Student: The target is a DUF2188 domain-containing protein from Bacillota: MPWTMNDYPNTWKNFDELERKKAIDIGNAMLKDGYKEGDVIPIATQQAKDWYKDATKDELDELKHKHITQHQKDQSANPKLNDENVHVYFEDDEWKVKTEGAKQASDTFEKKADATKRAQDIADNRGTKVIEHNKNETS

The starting nanobody, numbered sequentially, is: QWQLVESGGGLVQAGGSLRLSCTASGFTLSTAIDGWYRQTAGNEREWVAFILTGGSTFYADSVKGRFTISRDNAKNTVYLQMNSLKPEDTAVYYCAALSIRTVPFSWGQGTPVTVSS

In silico complex, binder last:
Amino acid sequence: MPWTMNDYPNTWKNFDELERKKAIDIGNAMLKDGYKEGDVIPIATQQAKDWYKDATKDELDELKHKHITQHQKDQSANPKLNDENVHVYFEDDEWKVKTEGAKQASDTFEKKADATKRAQDIADNRGTKVIEHNKNETS
Amino acid sequence: QWQLVESGGGLVQAGGSLRLSCTASGFTLSTAIDGWYRQTAGNEREWVAFILTGGSTFYADSVKGRFTISRDNAKNTVYLQMNSLKPEDTAVYYCAALSIRTVPFSWGQGTPVTVSS
């Protein structure tokens, strides 16, 4: 079961809010990839601590507006999705980022601007493009 | 274009060693959690090793003491040094990266390793 800000391992109880949110985000991505919880918790704990220590204001703001509930990733995800364009679209009251050809969104945001920024980072790393959709349009 | 490319696989006798390499282009590995997975013909993917952005390393129990993950930031490359290889280490080895800024997984194409008895 993916973790949420209301249901997470006790290990993260005393983290600052965004530190905890980062741990959950990393941990859920690992769980979706088939890692066991016992392995996930120590890795996500250490990585969230390392990230939070050096996080910029922009990184903190981006995480602050990210919704955690989007981690239903298909285990059959194709490695060649790396070469595809990145879509920004509105669905279920949220702005979502999805690689073309993926079955599910990789990221979900409350604000379009945050989703666009995320999509552009992904596309820039791949050398591909961002495709933005209107609120009344699906990807 | 963003890519992960694995190399260094091959055929080796039990007890031997191999060094796998994974080079990223379009993406900086030092800002990611980098890892190695392996998959056998039985279709189960097994994680092998991770190196965190701060340099901390984690290993699956089956490879502890035999495998070492490392990263060369100047070459944008992550390595898996595999020593004391066993026939059960036979698999296709995949490099993967999880960007902590953006949190997507990315995968390479895989490099086959065969360990003969």

Tutor: All structures and binding outcomes here are computational predictions, and none has been measured.

Student: What do F27S in CDR1 and T102Y in CDR3 do?

Tutor: The pair is predicted to bind worse. One aromatic ring goes and another arrives, but neither design docks reliably, so contacts cannot explain it. The starting design remains our template, the best so far.

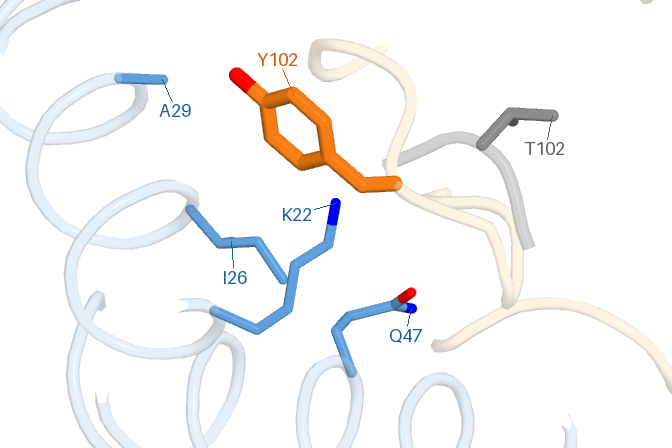
T102Y is shown with the old side chain gray, the new one orange, and target Lys22, Ile26, Ala29 and Gln47 blue. The close-ups each come from a single predicted structure, whose polar contacts are dashed; the text follows the consensus of the predictions, so the two can differ.

Student: And F105Y, in CDR3?

Tutor: Predicted affinity stays about level, so the template stands. The tyrosine adds a hydroxyl and rests against target Asp33, with no evident benefit.

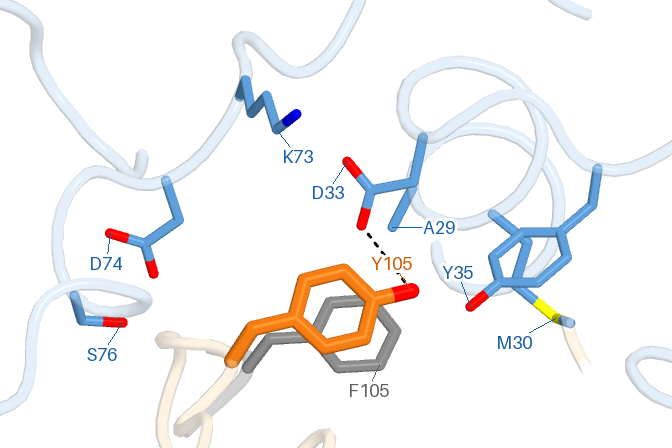
F105Y appears with target residues including Asp33, Tyr35 and Ser76.

Student: Next come L52Y in CDR2 and L98N in CDR3.

Tutor: They are expected to reduce affinity and are dropped. One leucine becomes bulkier and the other polar, but without a dependable docking the cause is unclear.

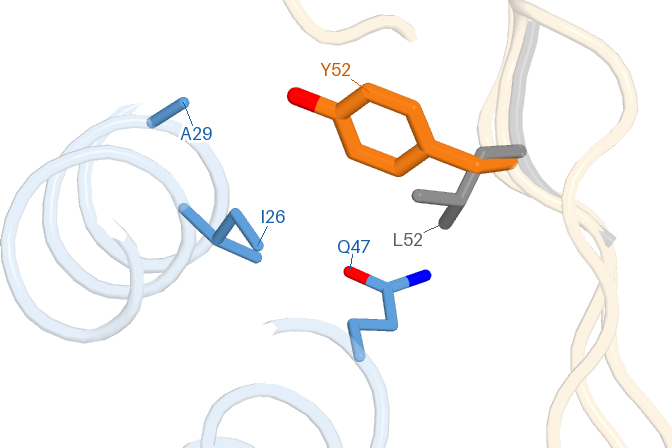
L52Y is drawn with target Ile26, Ala29 and Gln47.

Student: What about S56T, in CDR2?

Tutor: It is predicted to bind about equally and is not kept. Threonine adds a methyl group and lies against target Gln46, apparently gaining little.

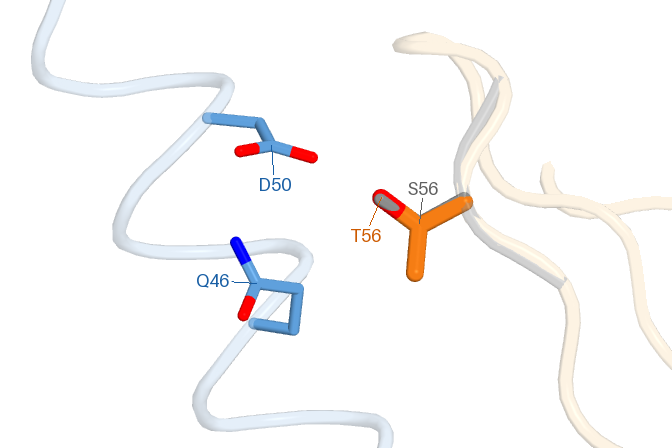
S56T is shown with target Gln46 and Asp50.

Student: How does V103Y fare, in CDR3?

Tutor: This design is predicted to bind better and becomes the template. It now docks credibly, with binder Tyr103 hydrogen bonding to target Lys22 and touching Asp25 and Lys66. A large ring with a polar tip plausibly suits these charged residues, since it can both cover their carbon chains and bond to their ends.

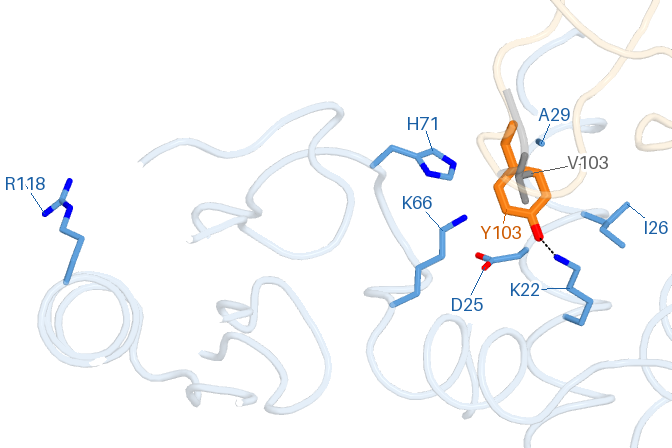
V103Y appears among target residues including Lys22, Asp25 and Lys66.

Student: Suppose G54S in CDR2 comes with Y103V.

Tutor: Affinity is expected to fall, and the template stays. Restoring valine probably forfeits the ring's contacts, and the docking turns uncertain. Binder Gly54 only grazes target Asp50, though its replacement could also contribute.

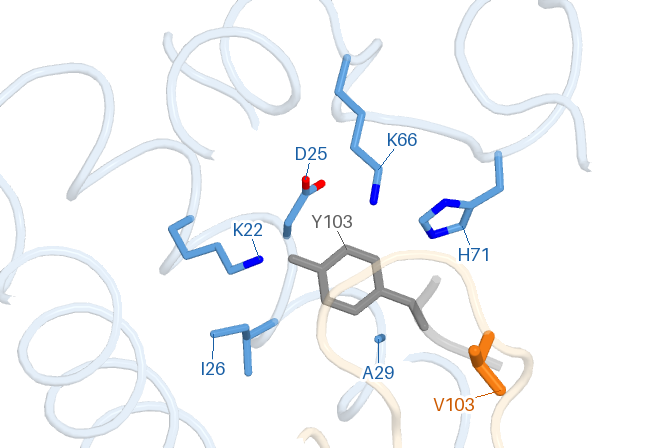
Y103V is drawn with target residues including Lys22, Asp25 and Lys66.

Student: And F58L in CDR2 with Y103F?

Tutor: That variant is predicted to bind worse. It lacks the hydroxyl that bonds to target Lys22 and the ring that covers target Pro42, Ile43 and Gln46. Either loss could explain why it finds no clear placement.

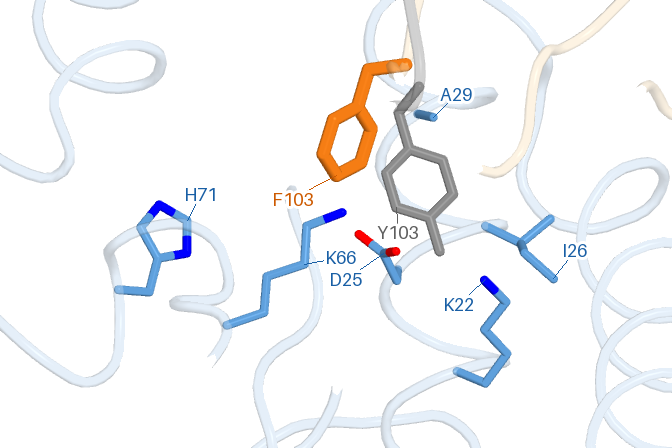
Y103F is shown with target residues including Lys22, Asp25 and Ile26.

Student: What does Y103R do alone?

Tutor: It is expected to reduce affinity, so tyrosine stays. The docking is again unreliable. Arginine is flexible and positive, which may suit the neighborhood of target Lys22 and Lys66 poorly.

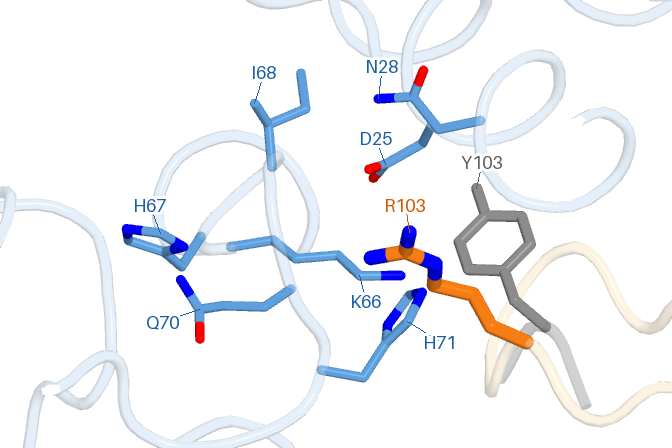
Y103R appears with target residues including Asp25, Lys66 and His71.

Student: What happens with S56T on this template?

Tutor: Predicted binding is essentially unchanged, and serine stays. It brushes target Gln46 and Asp50, whereas threonine sits more firmly against Gln46, seemingly to little effect.

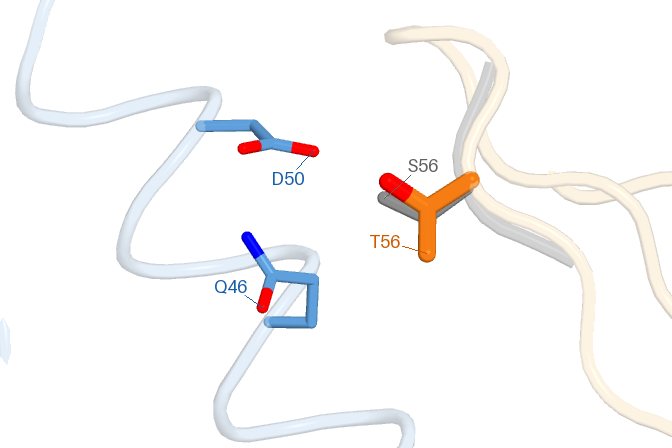
S56T is drawn with target Gln46 and Asp50.

Student: The next round pairs P104I and F105Y in CDR3.

Tutor: The result is predicted to bind far better, and both changes enter the template. Binder Ile104 skims target Ile122, where proline has no lasting contact. Binder Tyr105 keeps phenylalanine's contact with target Asp33 but loses Tyr35. Binder Arg101 also loses a salt bridge to target Glu59, and binder Trp107 leaves Asp33. These contacts do not explain the gain. Removing proline may free the loop's backbone, but this round cannot divide the credit.

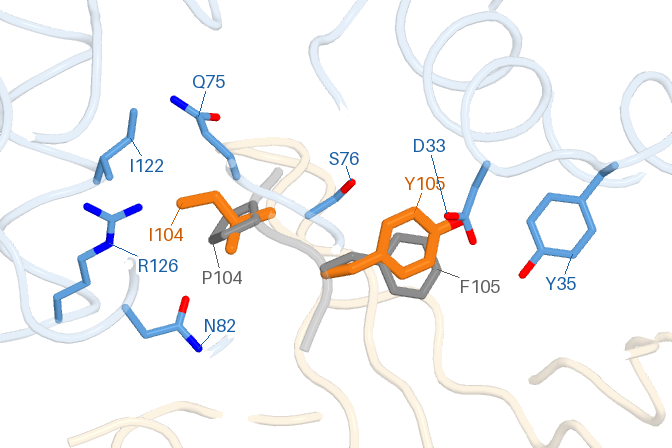
P104I and F105Y appear with target residues including Asp33, Tyr35 and Ile122.

Student: What of D34N in CDR1 with S106N in CDR3?

Tutor: Together they are expected to enhance affinity, and both carry forward. Binder position 34 has no stable contact before or after, and binder Asn106 just reaches target Asn125. The benefit may be indirect: the nanobody shifts, its Gly54 backbone bonds to target Asp50, and its Tyr105 bonds to target Asp33 and meets Ala77. Meanwhile, binder Phe50 leaves target Met30.

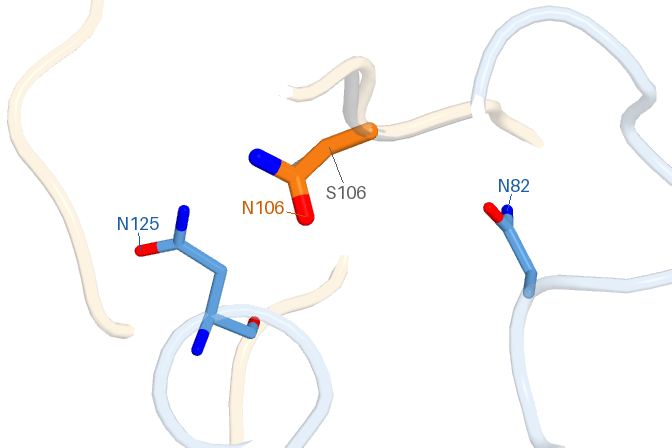
S106N is shown with target Asn82 and Asn125.

Student: And S56T with F58P, both in CDR2?

Tutor: This design is predicted to bind far worse and is discarded. Binder Phe58 spans target Pro42, Ile43 and Gln46, while proline reaches only Ile43. Binder Thr56 holds no contact, and the bond to target Asp50 disappears. Since S56T is neutral on earlier templates, suspicion falls on the lost ring and proline's constrained backbone, though F58P is not isolated.

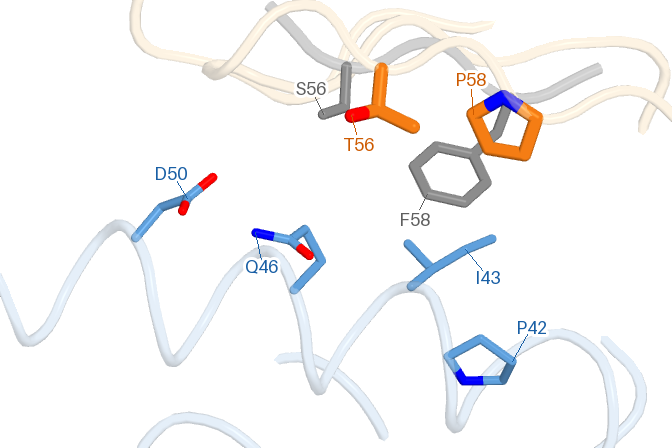
F58P and S56T appear with target Pro42, Ile43, Gln46 and Asp50.

Student: How about L52I with Y105E?

Tutor: Lower affinity is expected, so neither is kept. Isoleucine retains leucine's contacts with target Gln46 and Gln47. Glutamate gives up tyrosine's contacts with target Asp33, Ser76 and Ala77, and brings a negative charge near that aspartate. Repulsion is a likely contributor, although L52I may share the blame.

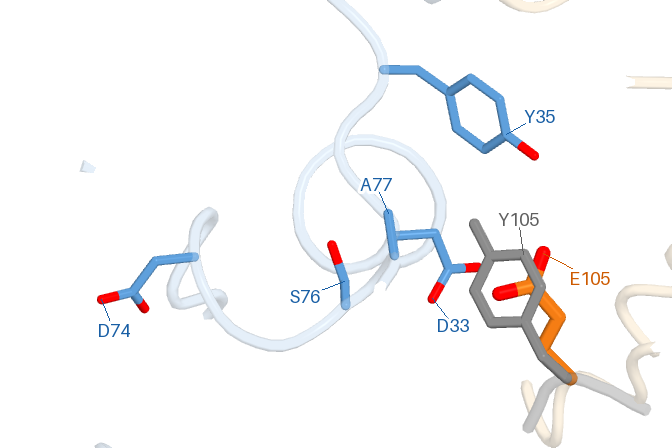
Y105E is drawn with target residues including Asp33, Ser76 and Ala77.

Student: What follows from G54Y with T102Y?

Tutor: The variant is predicted to bind worse, leaving the template in place. Binder Tyr54 leans on target Asp50 and Asp54, but backbone hydrogen bonds vanish from binder position 54 to target Asp50 and from position 102 to target Arg118. The nanobody shifts, and its Arg45 pairs with target Asp33 as its Tyr105 loses that bond. The added bulk may disturb the fit.

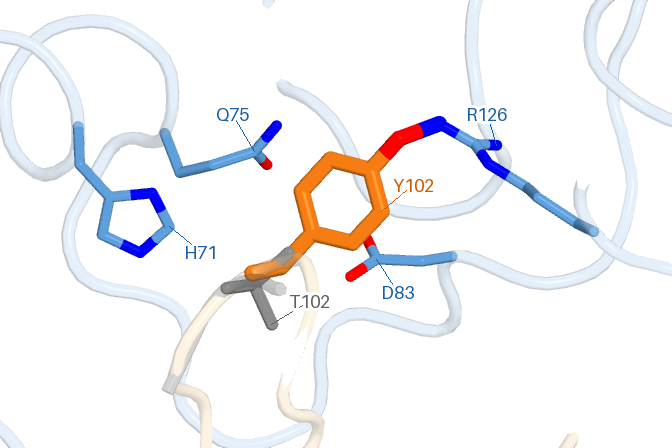
T102Y is shown with target His71, Gln75, Asp83 and Arg126.

Student: And L98V, in CDR3?

Tutor: It is expected to enhance affinity and joins the template. Neither side chain contacts the target consistently, so the smaller, branched valine may act through loop shape. As the nanobody resettles, its Arg101 meets target Glu62, and its Trp47 trades a bond to target Asp39 for contact with Ile43.

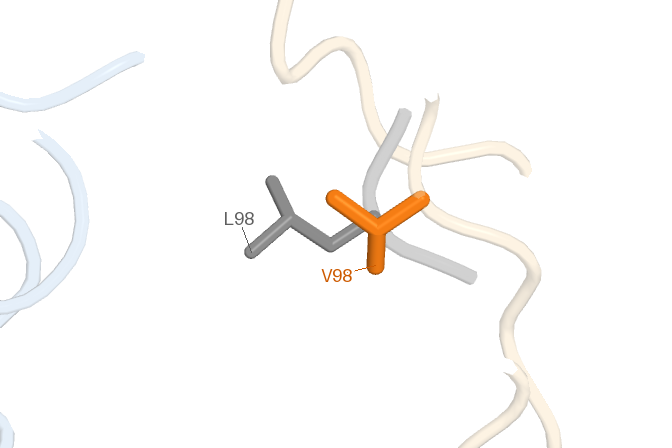
L98V is shown with no target residue close enough to draw.

Student: What does Y105F do?

Tutor: Phenylalanine is predicted to bind worse, so tyrosine remains. Contacts with target Ser76 and Ala77 survive, but the hydrogen bonds to target Asp33 and Tyr35 go, and the nanobody shifts. The hydroxyl seems valuable in this arrangement, despite making little difference in the starting design.

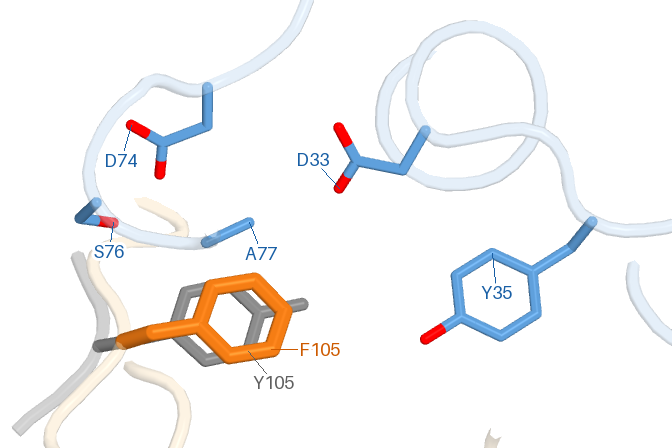
Y105F appears with target residues including Asp33, Tyr35 and Ser76.

Student: And I104P together with Y105F?

Tutor: A large drop in affinity is expected, and both are rejected. The nanobody docks differently, its Phe105 moving to target Asp39 and Ile43, while proline loses isoleucine's light touch on target Asp74 and Ser76. The drop exceeds that of Y105F alone, suggesting that proline imposes an unhelpful loop shape.

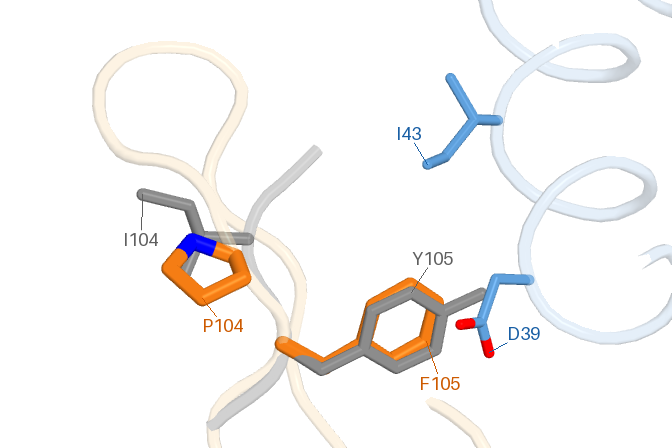
I104P and Y105F are drawn with target Asp39 and Ile43.

Student: Which design is best overall?

Tutor: The one carrying D34N, L98V, V103Y, P104I, F105Y and S106N, which is predicted to bind far better than the start: QWQLVESGGGLVQAGGSLRLSCTASGFTLSTAINGWYRQTAGNEREWVAFILTGGSTFYADSVKGRFTISRDNAKNTVYLQMNSLKPEDTAVYYCAAVSIRTYIYNWGQGTPVTVSS

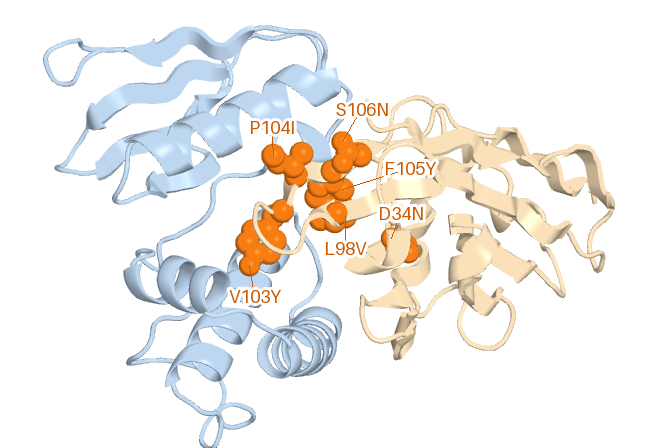
The final complex shows the target in pale blue and the binder in pale orange, with changed side chains as orange spheres.

Student: What does this target want from a binder?

Tutor: The predictions favor two CDR3 tyrosines, each offering a ring and a hydroxyl. In the final model, binder Tyr103 bonds to target Asp25 and lies against Ile26, Ala29 and His71. Binder Tyr105 bonds to target Asp33 and Tyr35.

They also favor aromatic cover for target Ile43, from binder Trp47, Phe50 and Phe58, and aliphatic contact with target Gln47, from binder Ile33, Leu52 and Ile100. Salt bridges join binder Asp61 to target Lys36 and binder Arg101 to target Glu62. None of these is varied alone, so their importance is less certain.

Binder Val98, Ile104 and the Asn34 and Asn106 pair appear to help indirectly. The predictions argue against proline at binder positions 58 and 104, arginine at 103, glutamate at 105, and tyrosines at 54 and 102, though most of that evidence comes from paired changes.